User: A methionine sits on a helix of this target, among other greasy side chains. The target is a response regulator from Alphaproteobacteria, possibly just one domain of it, and the binder is a nanobody.

Target sequence: MTDKPSLEGMRVLVVEDEMMVSMLIEDMLADLGCTVVGPASRLDEAIALAKEADLDCAVLDVNLGGQPIFPLADLLRERGAPFAFATGYGDAGLREVDRGSPVLQKPFREGDLARVLGELRAAAA

Starting nanobody: EVQLVESGGGLVQTGDSLRLSCAASGSIAGALLAAWFRQAPGKQRELVARVAGNGKRSYADFAKVRFTISRDTAKQTVYLQMSSLRPEDTAVYYCAVLLRLEAYWGQGTQVTVSS

In silico complex, binder last:
Amino acid sequence: MTDKPSLEGMRVLVVEDEMMVSMLIEDMLADLGCTVVGPASRLDEAIALAKEADLDCAVLDVNLGGQPIFPLADLLRERGAPFAFATGYGDAGLREVDRGSPVLQKPFREGDLARVLGELRAAAA
Amino acid sequence: EVQLVESGGGLVQTGDSLRLSCAASGSIAGALLAAWFRQAPGKQRELVARVAGNGKRSYADFAKVRFTISRDTAKQTVYLQMSSLRPEDTAVYYCAVLLRLEAYWGQGTQVTVSS
């Protein structure tokens, strides 16, 4: 009953190249009381935000307009910022080093996002 | 797979009203989100209005008094009612629909507002 208030104020970087998908994720985050960092639609934009912005975690679309998301994942891991991957059905593109990060299987609901964000916050210790 | 076709654009005068239609080739009843965007020459595509699957609507600041988004589920159509049009509303207007986290985009309809 109290898990929703525990996400309040969480600053979440969203990396997604499809404007319609990023808007839906922003709506879900707003409903959960989170603050959206970005969203970023390109890898270079996302890397700049990850270096410069205050953020608590990130949600990374695995397929960012044909660009691999992995340089950003590596940067976030190096900086100790937890993150989750958002993946489409049948996505097999994750590396072995990425197996420890939570995965949001598309399509997902707000409750799925909340659960993953809770896992990321717990992992930030 | 769904195809979207916008219509209703054209040349109008400042102060006119215009209704854009976005006809889908299949059902959009399960859409998580439907939206209108616009893109003026040399500018980035920007949100105009959107309606969620639960019917909640929201608008860009420039649109929230003058424009209304709606859906007609019986006709598989999304509408944008525009009033009090201004020259700065001149753009190509695009319809988009999100189904199962996959986005479908129309090809756009030109709206030109003369002074």
């Amino acid at each position: 009953m109290t898990d929703k208030p525990s996400l309040e104020g969480m600053r979440v970087l969203v990396v997604e190249d499809e404007m319609m998908v990023s808007m839906l994720i922003e709506d879900m985050l707003a409903d959960l009381g989170c603050t959206v960092v970005g969203p970023a639609s390109r890898l270079d934009e996302a890397i700049a935000l990850a270096k410069e912005a205050d953020l608590d975690c990130a949600v990374l679309d695995v397929n960012l307009g044909g660009q691999p998301i992995f340089p950003l994942a590596d940067l976030l891991r190096e900086r100790g910022a937890p993150f989750a991957f958002a993946t489409g059905y049948g996505d097999a593109g994750l590396r072995e080093v990425d197996r420890g990060s939570p995965v949001l299987q598309k399509p997902f609901r707000e409750g799925d996002l909340a659960r993953v964000l809770g896992e990321l916050r717990a992992a930030a210790a | 797979e769904v195809q979207l076709v916008e219509s209703g654009g054209g040349l109008v005068q400042t102060g006119d009203s215009l209704r854009l239609s976005c006809a889908a080739s299949g059902s959009i009843a399960g859409a998580l989100l439907a939206a209108w965007f616009r893109q003026a020459p040399g500018k980035q595509r920007e949100l105009v209005a959107r309606v969620a699957g639960n019917g909640k609507r929201s608008y860009a600041d420039f649109a929230k008094v003058r424009f209304t988004i709606s859906r007609d589920t019986a006709k598989q159509t999304v509408y944008l009612q525009m009033s009090s049009l201004r020259p700065e509303d001149t753009a190509v207007y695009y319809c988009a629909v999100l189904l199962r986290l996959e986005a479908y985009w129309g090809q756009g309809t030109q709206v030109t507002v003369s002074s």

How do they meet?

Expert: That methionine is the target's M20, surrounded by the nanobody's CDR1, CDR3 and framework residues. The site also includes helical M19, V21, M23, L24 and D27, and loop residues E18, K106, P107 and F108. Numbering runs sequentially along each chain, without an antibody scheme. Every structure and binding change here is computed rather than measured.

User: The first step substitutes V97P and L98V in the nanobody's CDR3. Any predicted binding benefit?

Expert: None. The pair is a large predicted liability. Originally V97 grazes the target's M20, while L98 rests against M20, V21 and L24. The variant has no reliable pose. Proline may distort the backbone and valine has less reach, but their effects can't be separated. The starting design remains the baseline, the best so far, on which each step builds.

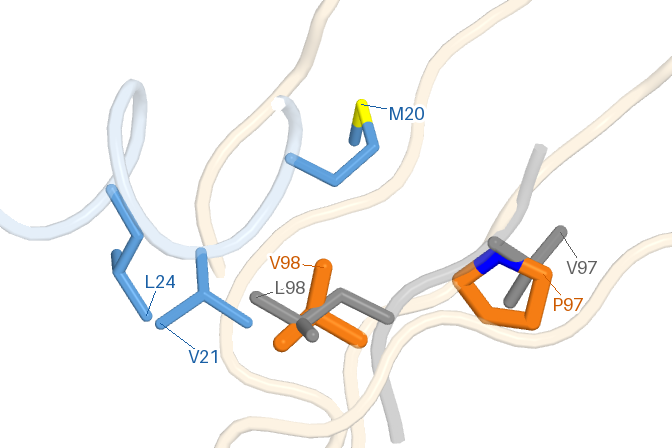
V97P and L98V near target M20, V21 and L24, with old side chains gray, new ones orange and target residues blue. Each close-up shows one of several predicted models, with close polar atoms joined by dashes; the discussion ignores those that don't recur across predictions.

User: Would R50G, in CDR2, hurt the binder's grip?

Expert: Yes, it is predicted to weaken binding. R50 lies against the target's M23 and forms a salt bridge with D27. Glycine loses the bridge and hardly reaches M23. A new bridge from binder K56 to target D31 apparently doesn't compensate, so R50 stays.

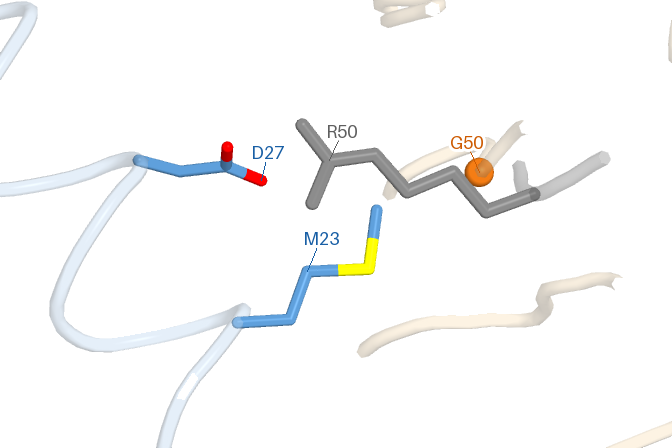
R50G beside target M23 and D27.

User: Up, down or flat: how does L33D in CDR1 affect binding?

Expert: Down, in the prediction. L33 covers the target's M20 and M23. Aspartate gives up that hydrophobic packing and puts a negative charge near the target's D27, probably adding repulsion.

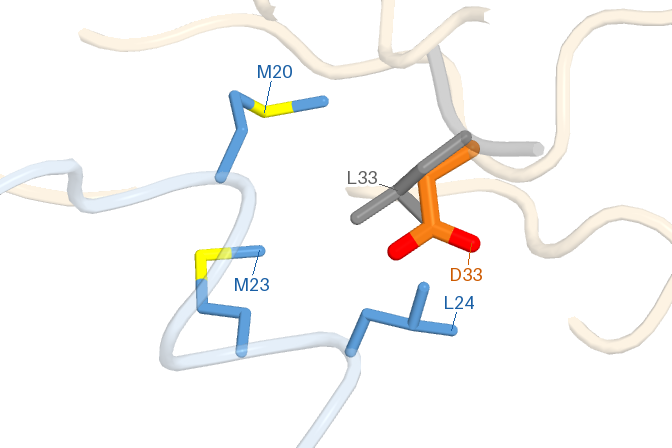
L33D with target M20, M23 and L24.

User: Any benefit from the opposite charge, L33K?

Expert: None, it's a predicted liability too. Lysine keeps leucine's contacts with target M20 and M23, reaches L24 and forms a salt bridge with D27, so the contacts don't explain the loss. Perhaps partly burying either charge here is costly. L33 stays.

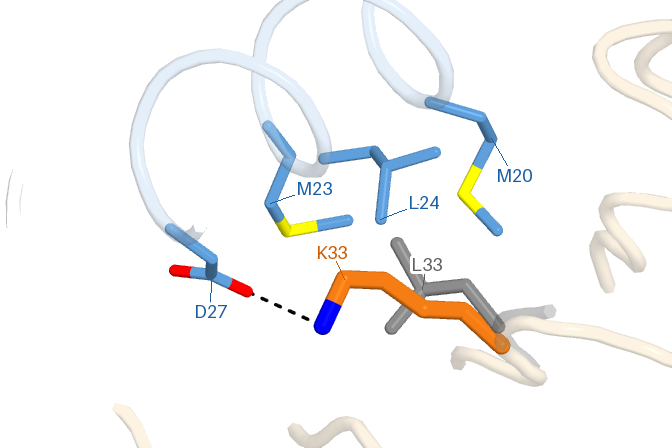
L33K with target M20, M23, L24 and D27.

User: Would A96F with L101F, both in CDR3, hurt the grip?

Expert: Yes, predicted binding weakens sharply. In the baseline, A96 sits against the target's M20, and L101 against K106, P107 and F108. With both phenylalanines, no dependable complex emerges. Crowding is plausible, though neither ring can be singled out. Both are dropped.

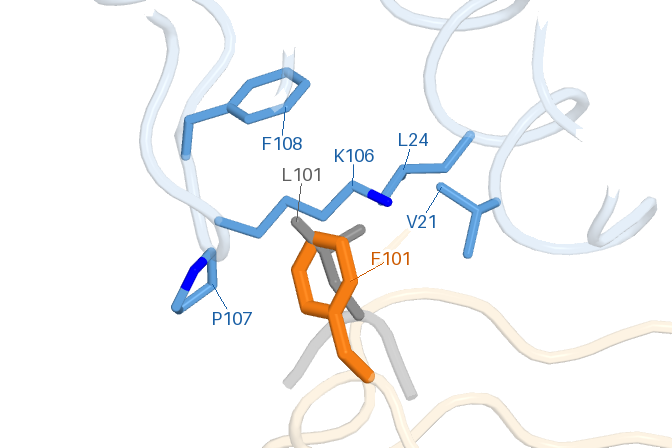
L101F near target L24, K106, P107 and F108.

User: Up, down or flat for R50H?

Expert: Predicted binding goes down. Histidine still touches target M23, but a hydrogen bond to D27 replaces the salt bridge. The binder's framework residue W105 loses its hydrogen bond to target E18 and its contact with M20, while binder K56 pairs with target D31. A shorter, mostly neutral side chain seems a poor stand-in for arginine, which stays.

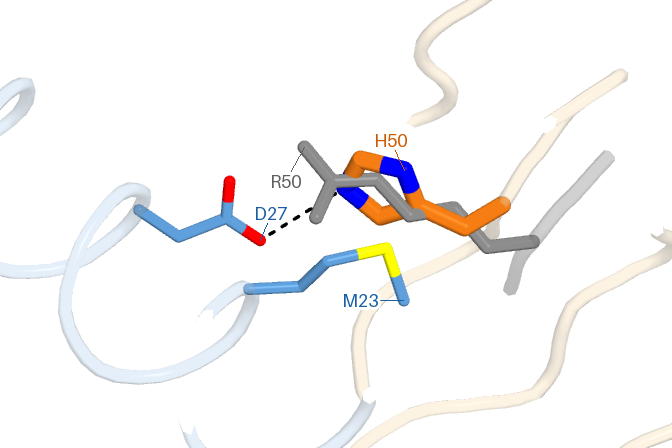
R50H beside target M23 and D27.

User: Any benefit from L32H in CDR1 together with R50P?

Expert: None, the predicted loss is large. Baseline L32 only brushes the target's L24, while R50 holds M23 and D27. The variant can't be placed with confidence. Proline removes the charge and may strain the backbone, but histidine's share is unknown. Neither is kept.

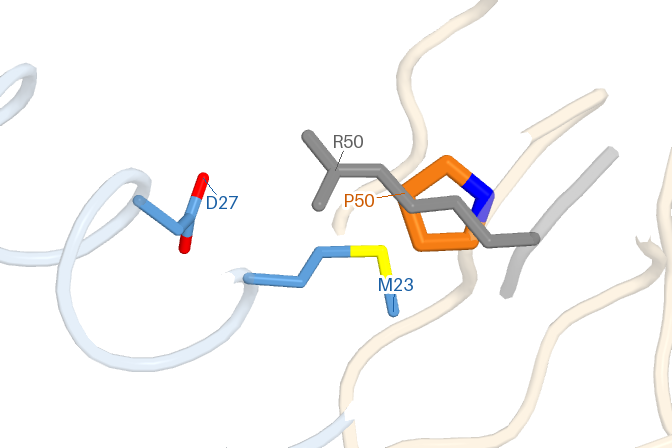
R50P near target M23 and D27.

User: Would L32E hurt the grip?

Expert: No, it is predicted to improve it. Where leucine merely brushes the target's L24, glutamate settles against it. Its carbon stem may supply the packing while its polar tip stays in water. L32E joins the baseline.

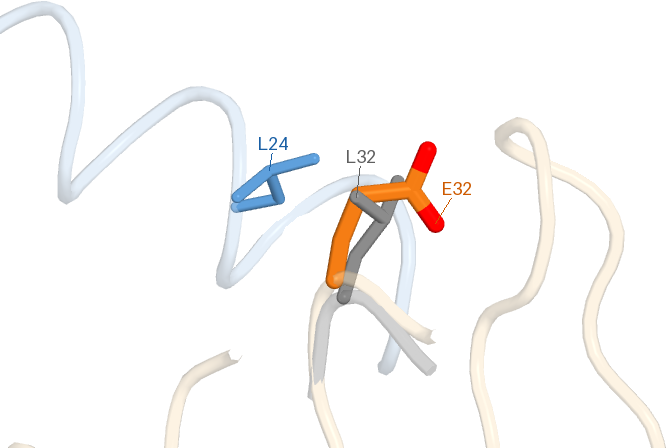
L32E next to target L24.

User: Up, down or flat for R50W plus A103Y, in CDR3?

Expert: Far down, as modelled. R50 contacts target M23 and D27, and little A103 fits against E18 and M20. The variant yields no trustworthy pose. Lost charge, added bulk or both could be responsible, and the baseline stands.

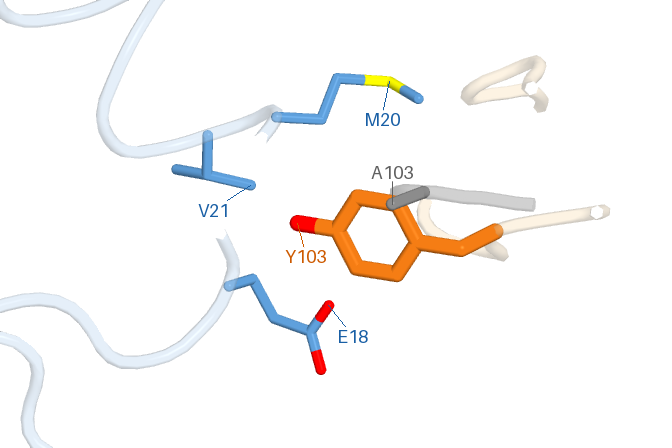
A103Y near target E18, M20 and V21.

User: Any benefit from A96V alone?

Expert: None. It's a severe predicted liability. Valine touches target M20 just as alanine does, but binder W105 loses its packing and hydrogen bond with E18, and binder L101 loses a contact it has with L24 in the current baseline. W105 gains target M19 and K56 bridges to target D31. The likely reading is that even modest bulk against M20 shifts the whole fit. A96 stays.

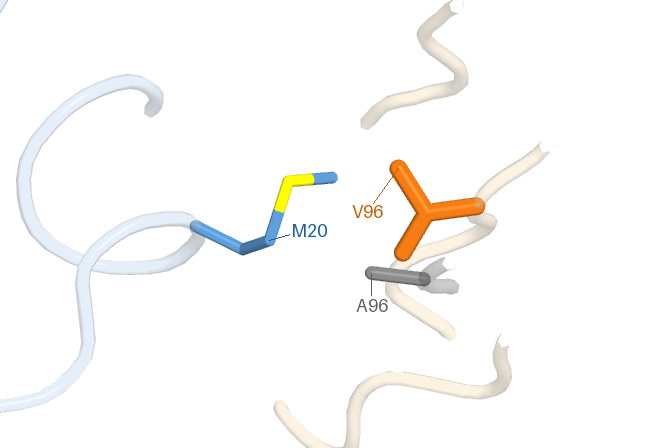
A96V against target M20.

User: Would L101D hurt the grip?

Expert: Yes, weaker binding is expected. L101 spans the target's L24, K106, P107 and F108. Aspartate keeps only K106, and binder W105 picks up M19. Despite the nearby lysine, this patch appears to prefer a hydrophobic partner. L101 stays.

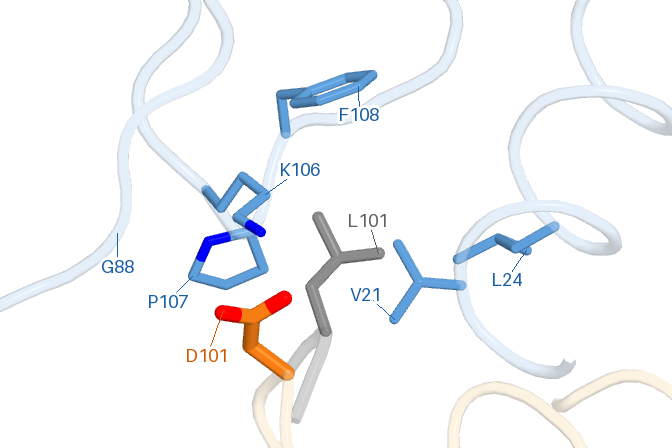
L101D with target L24, K106, P107 and F108.

User: Up, down or flat for L98N with A103I?

Expert: Steeply down, by prediction. L98 normally covers target M20, V21 and L24, and A103 meets E18 and M20. No convincing pose remains. A polar amide on a greasy surface or a branched side chain in a tight space could each contribute. Both are discarded.

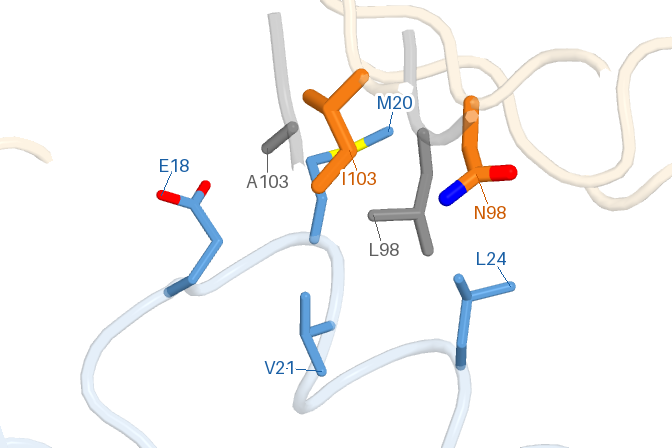
L98N and A103I near target E18, M20, V21 and L24.

User: Any benefit from L98A and R100A, both in CDR3?

Expert: No predicted benefit, and no real harm. A98 keeps target M20 and L24 but lets go of V21, and A100 touches P107 as arginine does. Binder R50 slips off M23. Neither long side chain seems essential, at least in this pairing. The baseline keeps L98 and R100.

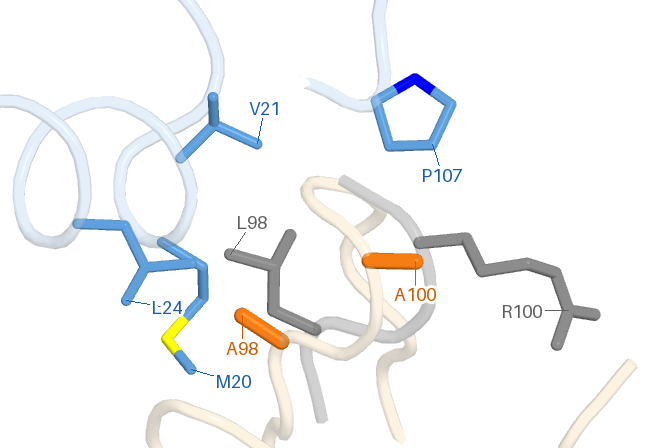
L98A and R100A with target M20, V21, L24 and P107.

User: Would A34L in CDR1, along with A103V, hurt the grip?

Expert: Yes, badly, according to the prediction. A34 skims target M20, and leucine there has no consistent target contact. V103 retains alanine's contacts with E18 and M20. However, binder L98 and L101 both lose L24, and L101 loses F108, though K56 gains the bridge to target D31. CDR3 seems displaced, and either substitution might be the cause. Neither is kept.

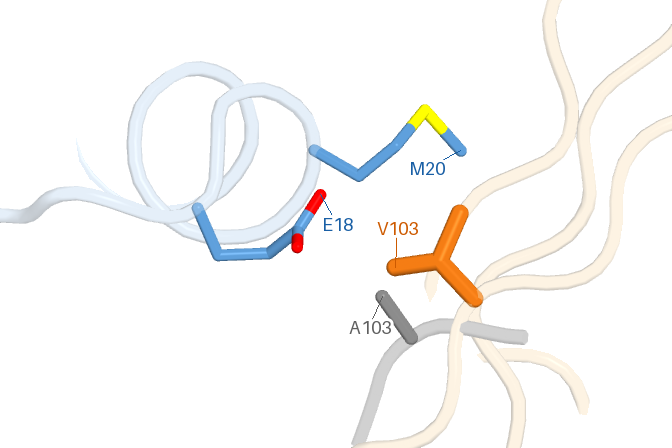
A103V beside target E18 and M20.

User: Up, down or flat for R50K?

Expert: Flat, as predicted binding goes. Lysine preserves both the packing on target M23 and the salt bridge with D27. Given the losses with glycine and histidine, a long, positive side chain appears to be what counts. The baseline retains arginine.

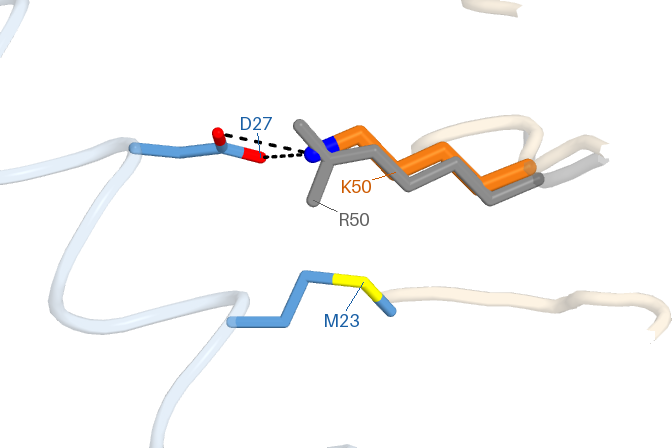
R50K beside target M23 and D27.

User: Any benefit from R50P combined with A96E?

Expert: None, it's a major predicted liability. R50's contacts with target M23 and D27, and A96's with M20, give way to an unresolved pose. Proline can't form the salt bridge, and glutamate would bring bulk and charge against methionine. Both are suspects, and both are dropped.

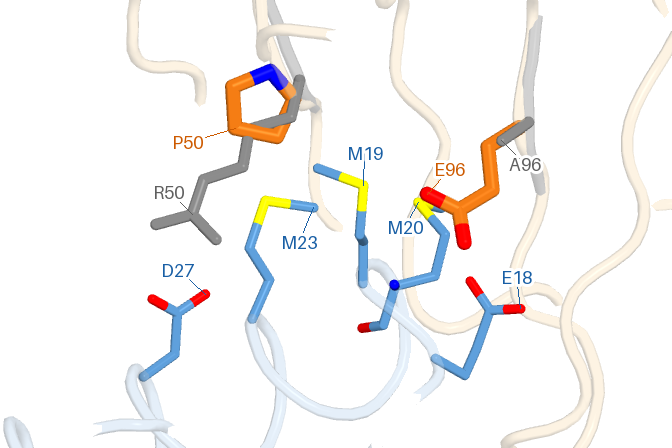
R50P and A96E, laid onto the earlier design's pose, near target E18, M19, M20, M23 and D27.

User: Would E32Q hurt the grip?

Expert: No, predicted binding should hold steady. Glutamine lies against the target's L24 as glutamate does. That suggests the earlier gain comes from shape or polarity rather than negative charge. E32 stays.

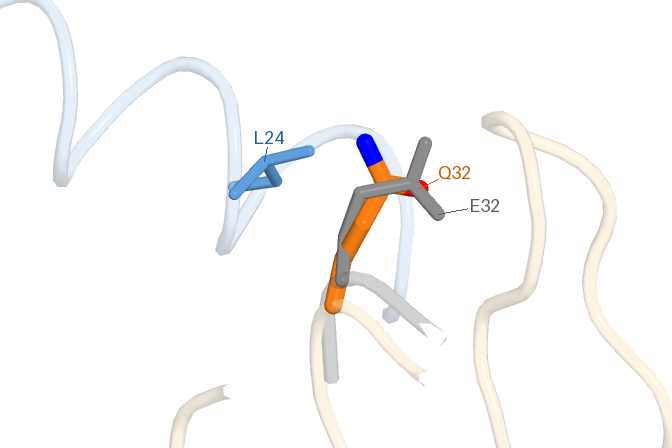
E32Q next to target L24.

User: Up, down or flat for A34M with L101M?

Expert: Up, in the prediction. M34 only skims target M20, as alanine does, and M101 touches the same L24, K106, P107 and F108 as leucine. The contacts don't reveal why it improves. Flexible methionine may fit the patch more closely or support the binder's own fold, but neither substitution can be credited alone. Both enter the baseline.

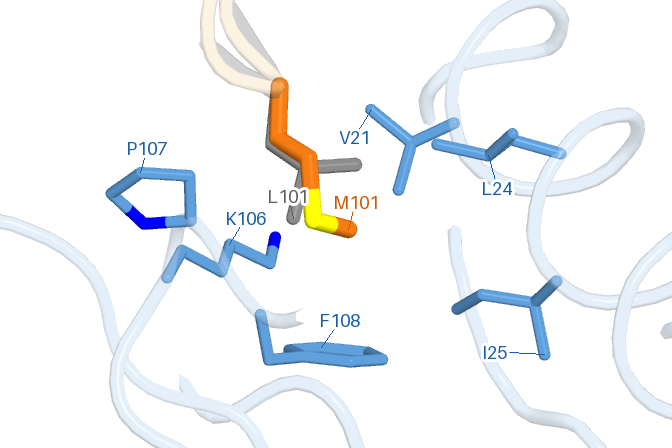
L101M with target L24, K106, P107 and F108.

User: Which design is best overall?

Expert: The one carrying L32E, A34M and L101M. Its predicted binding is far better than the starting design's, and its modelled interface is confident.

Final nanobody: EVQLVESGGGLVQTGDSLRLSCAASGSIAGAELMAWFRQAPGKQRELVARVAGNGKRSYADFAKVRFTISRDTAKQTVYLQMSSLRPEDTAVYYCAVLLRMEAYWGQGTQVTVSS

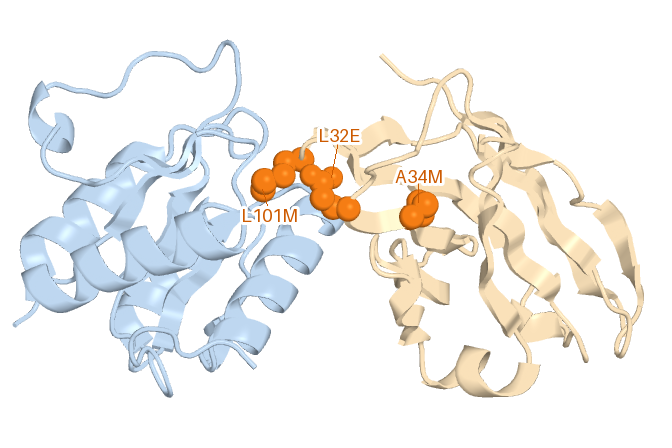
The whole final complex, with the target pale blue, the binder pale orange and side chains that differ from the start as orange spheres.

User: What does this target want from a binder?

Expert: The predictions favor hydrophobic cover for the target's M20, M23 and L24. Binder L33, A35, F37, L47, A96, L98 and A103 supply much of it, although only some are varied here. Position 96 appears to need a small side chain. Alanine is also the safer choice at 103, though its larger replacements all come paired with other substitutions. Position 98 tolerates alanine, at least alongside R100A.

Around that center, the predictions favor arginine or lysine at binder position 50 to pair with target D27, glutamate or glutamine at 32 against L24, and leucine or methionine at 101 across L24 and the K106 to F108 loop. M34 is supported only in company with M101. Binder W105 hydrogen bonds to target E18, a contact missing in some weaker variants.

They argue against either charge at 33, aspartate at 101, extra bulk at 96 and losing the positive charge at 50. Prolines and added large aromatics fare poorly too, though only in combinations. A new salt bridge is no guarantee of better predicted binding, especially when the hydrophobic fit is disturbed.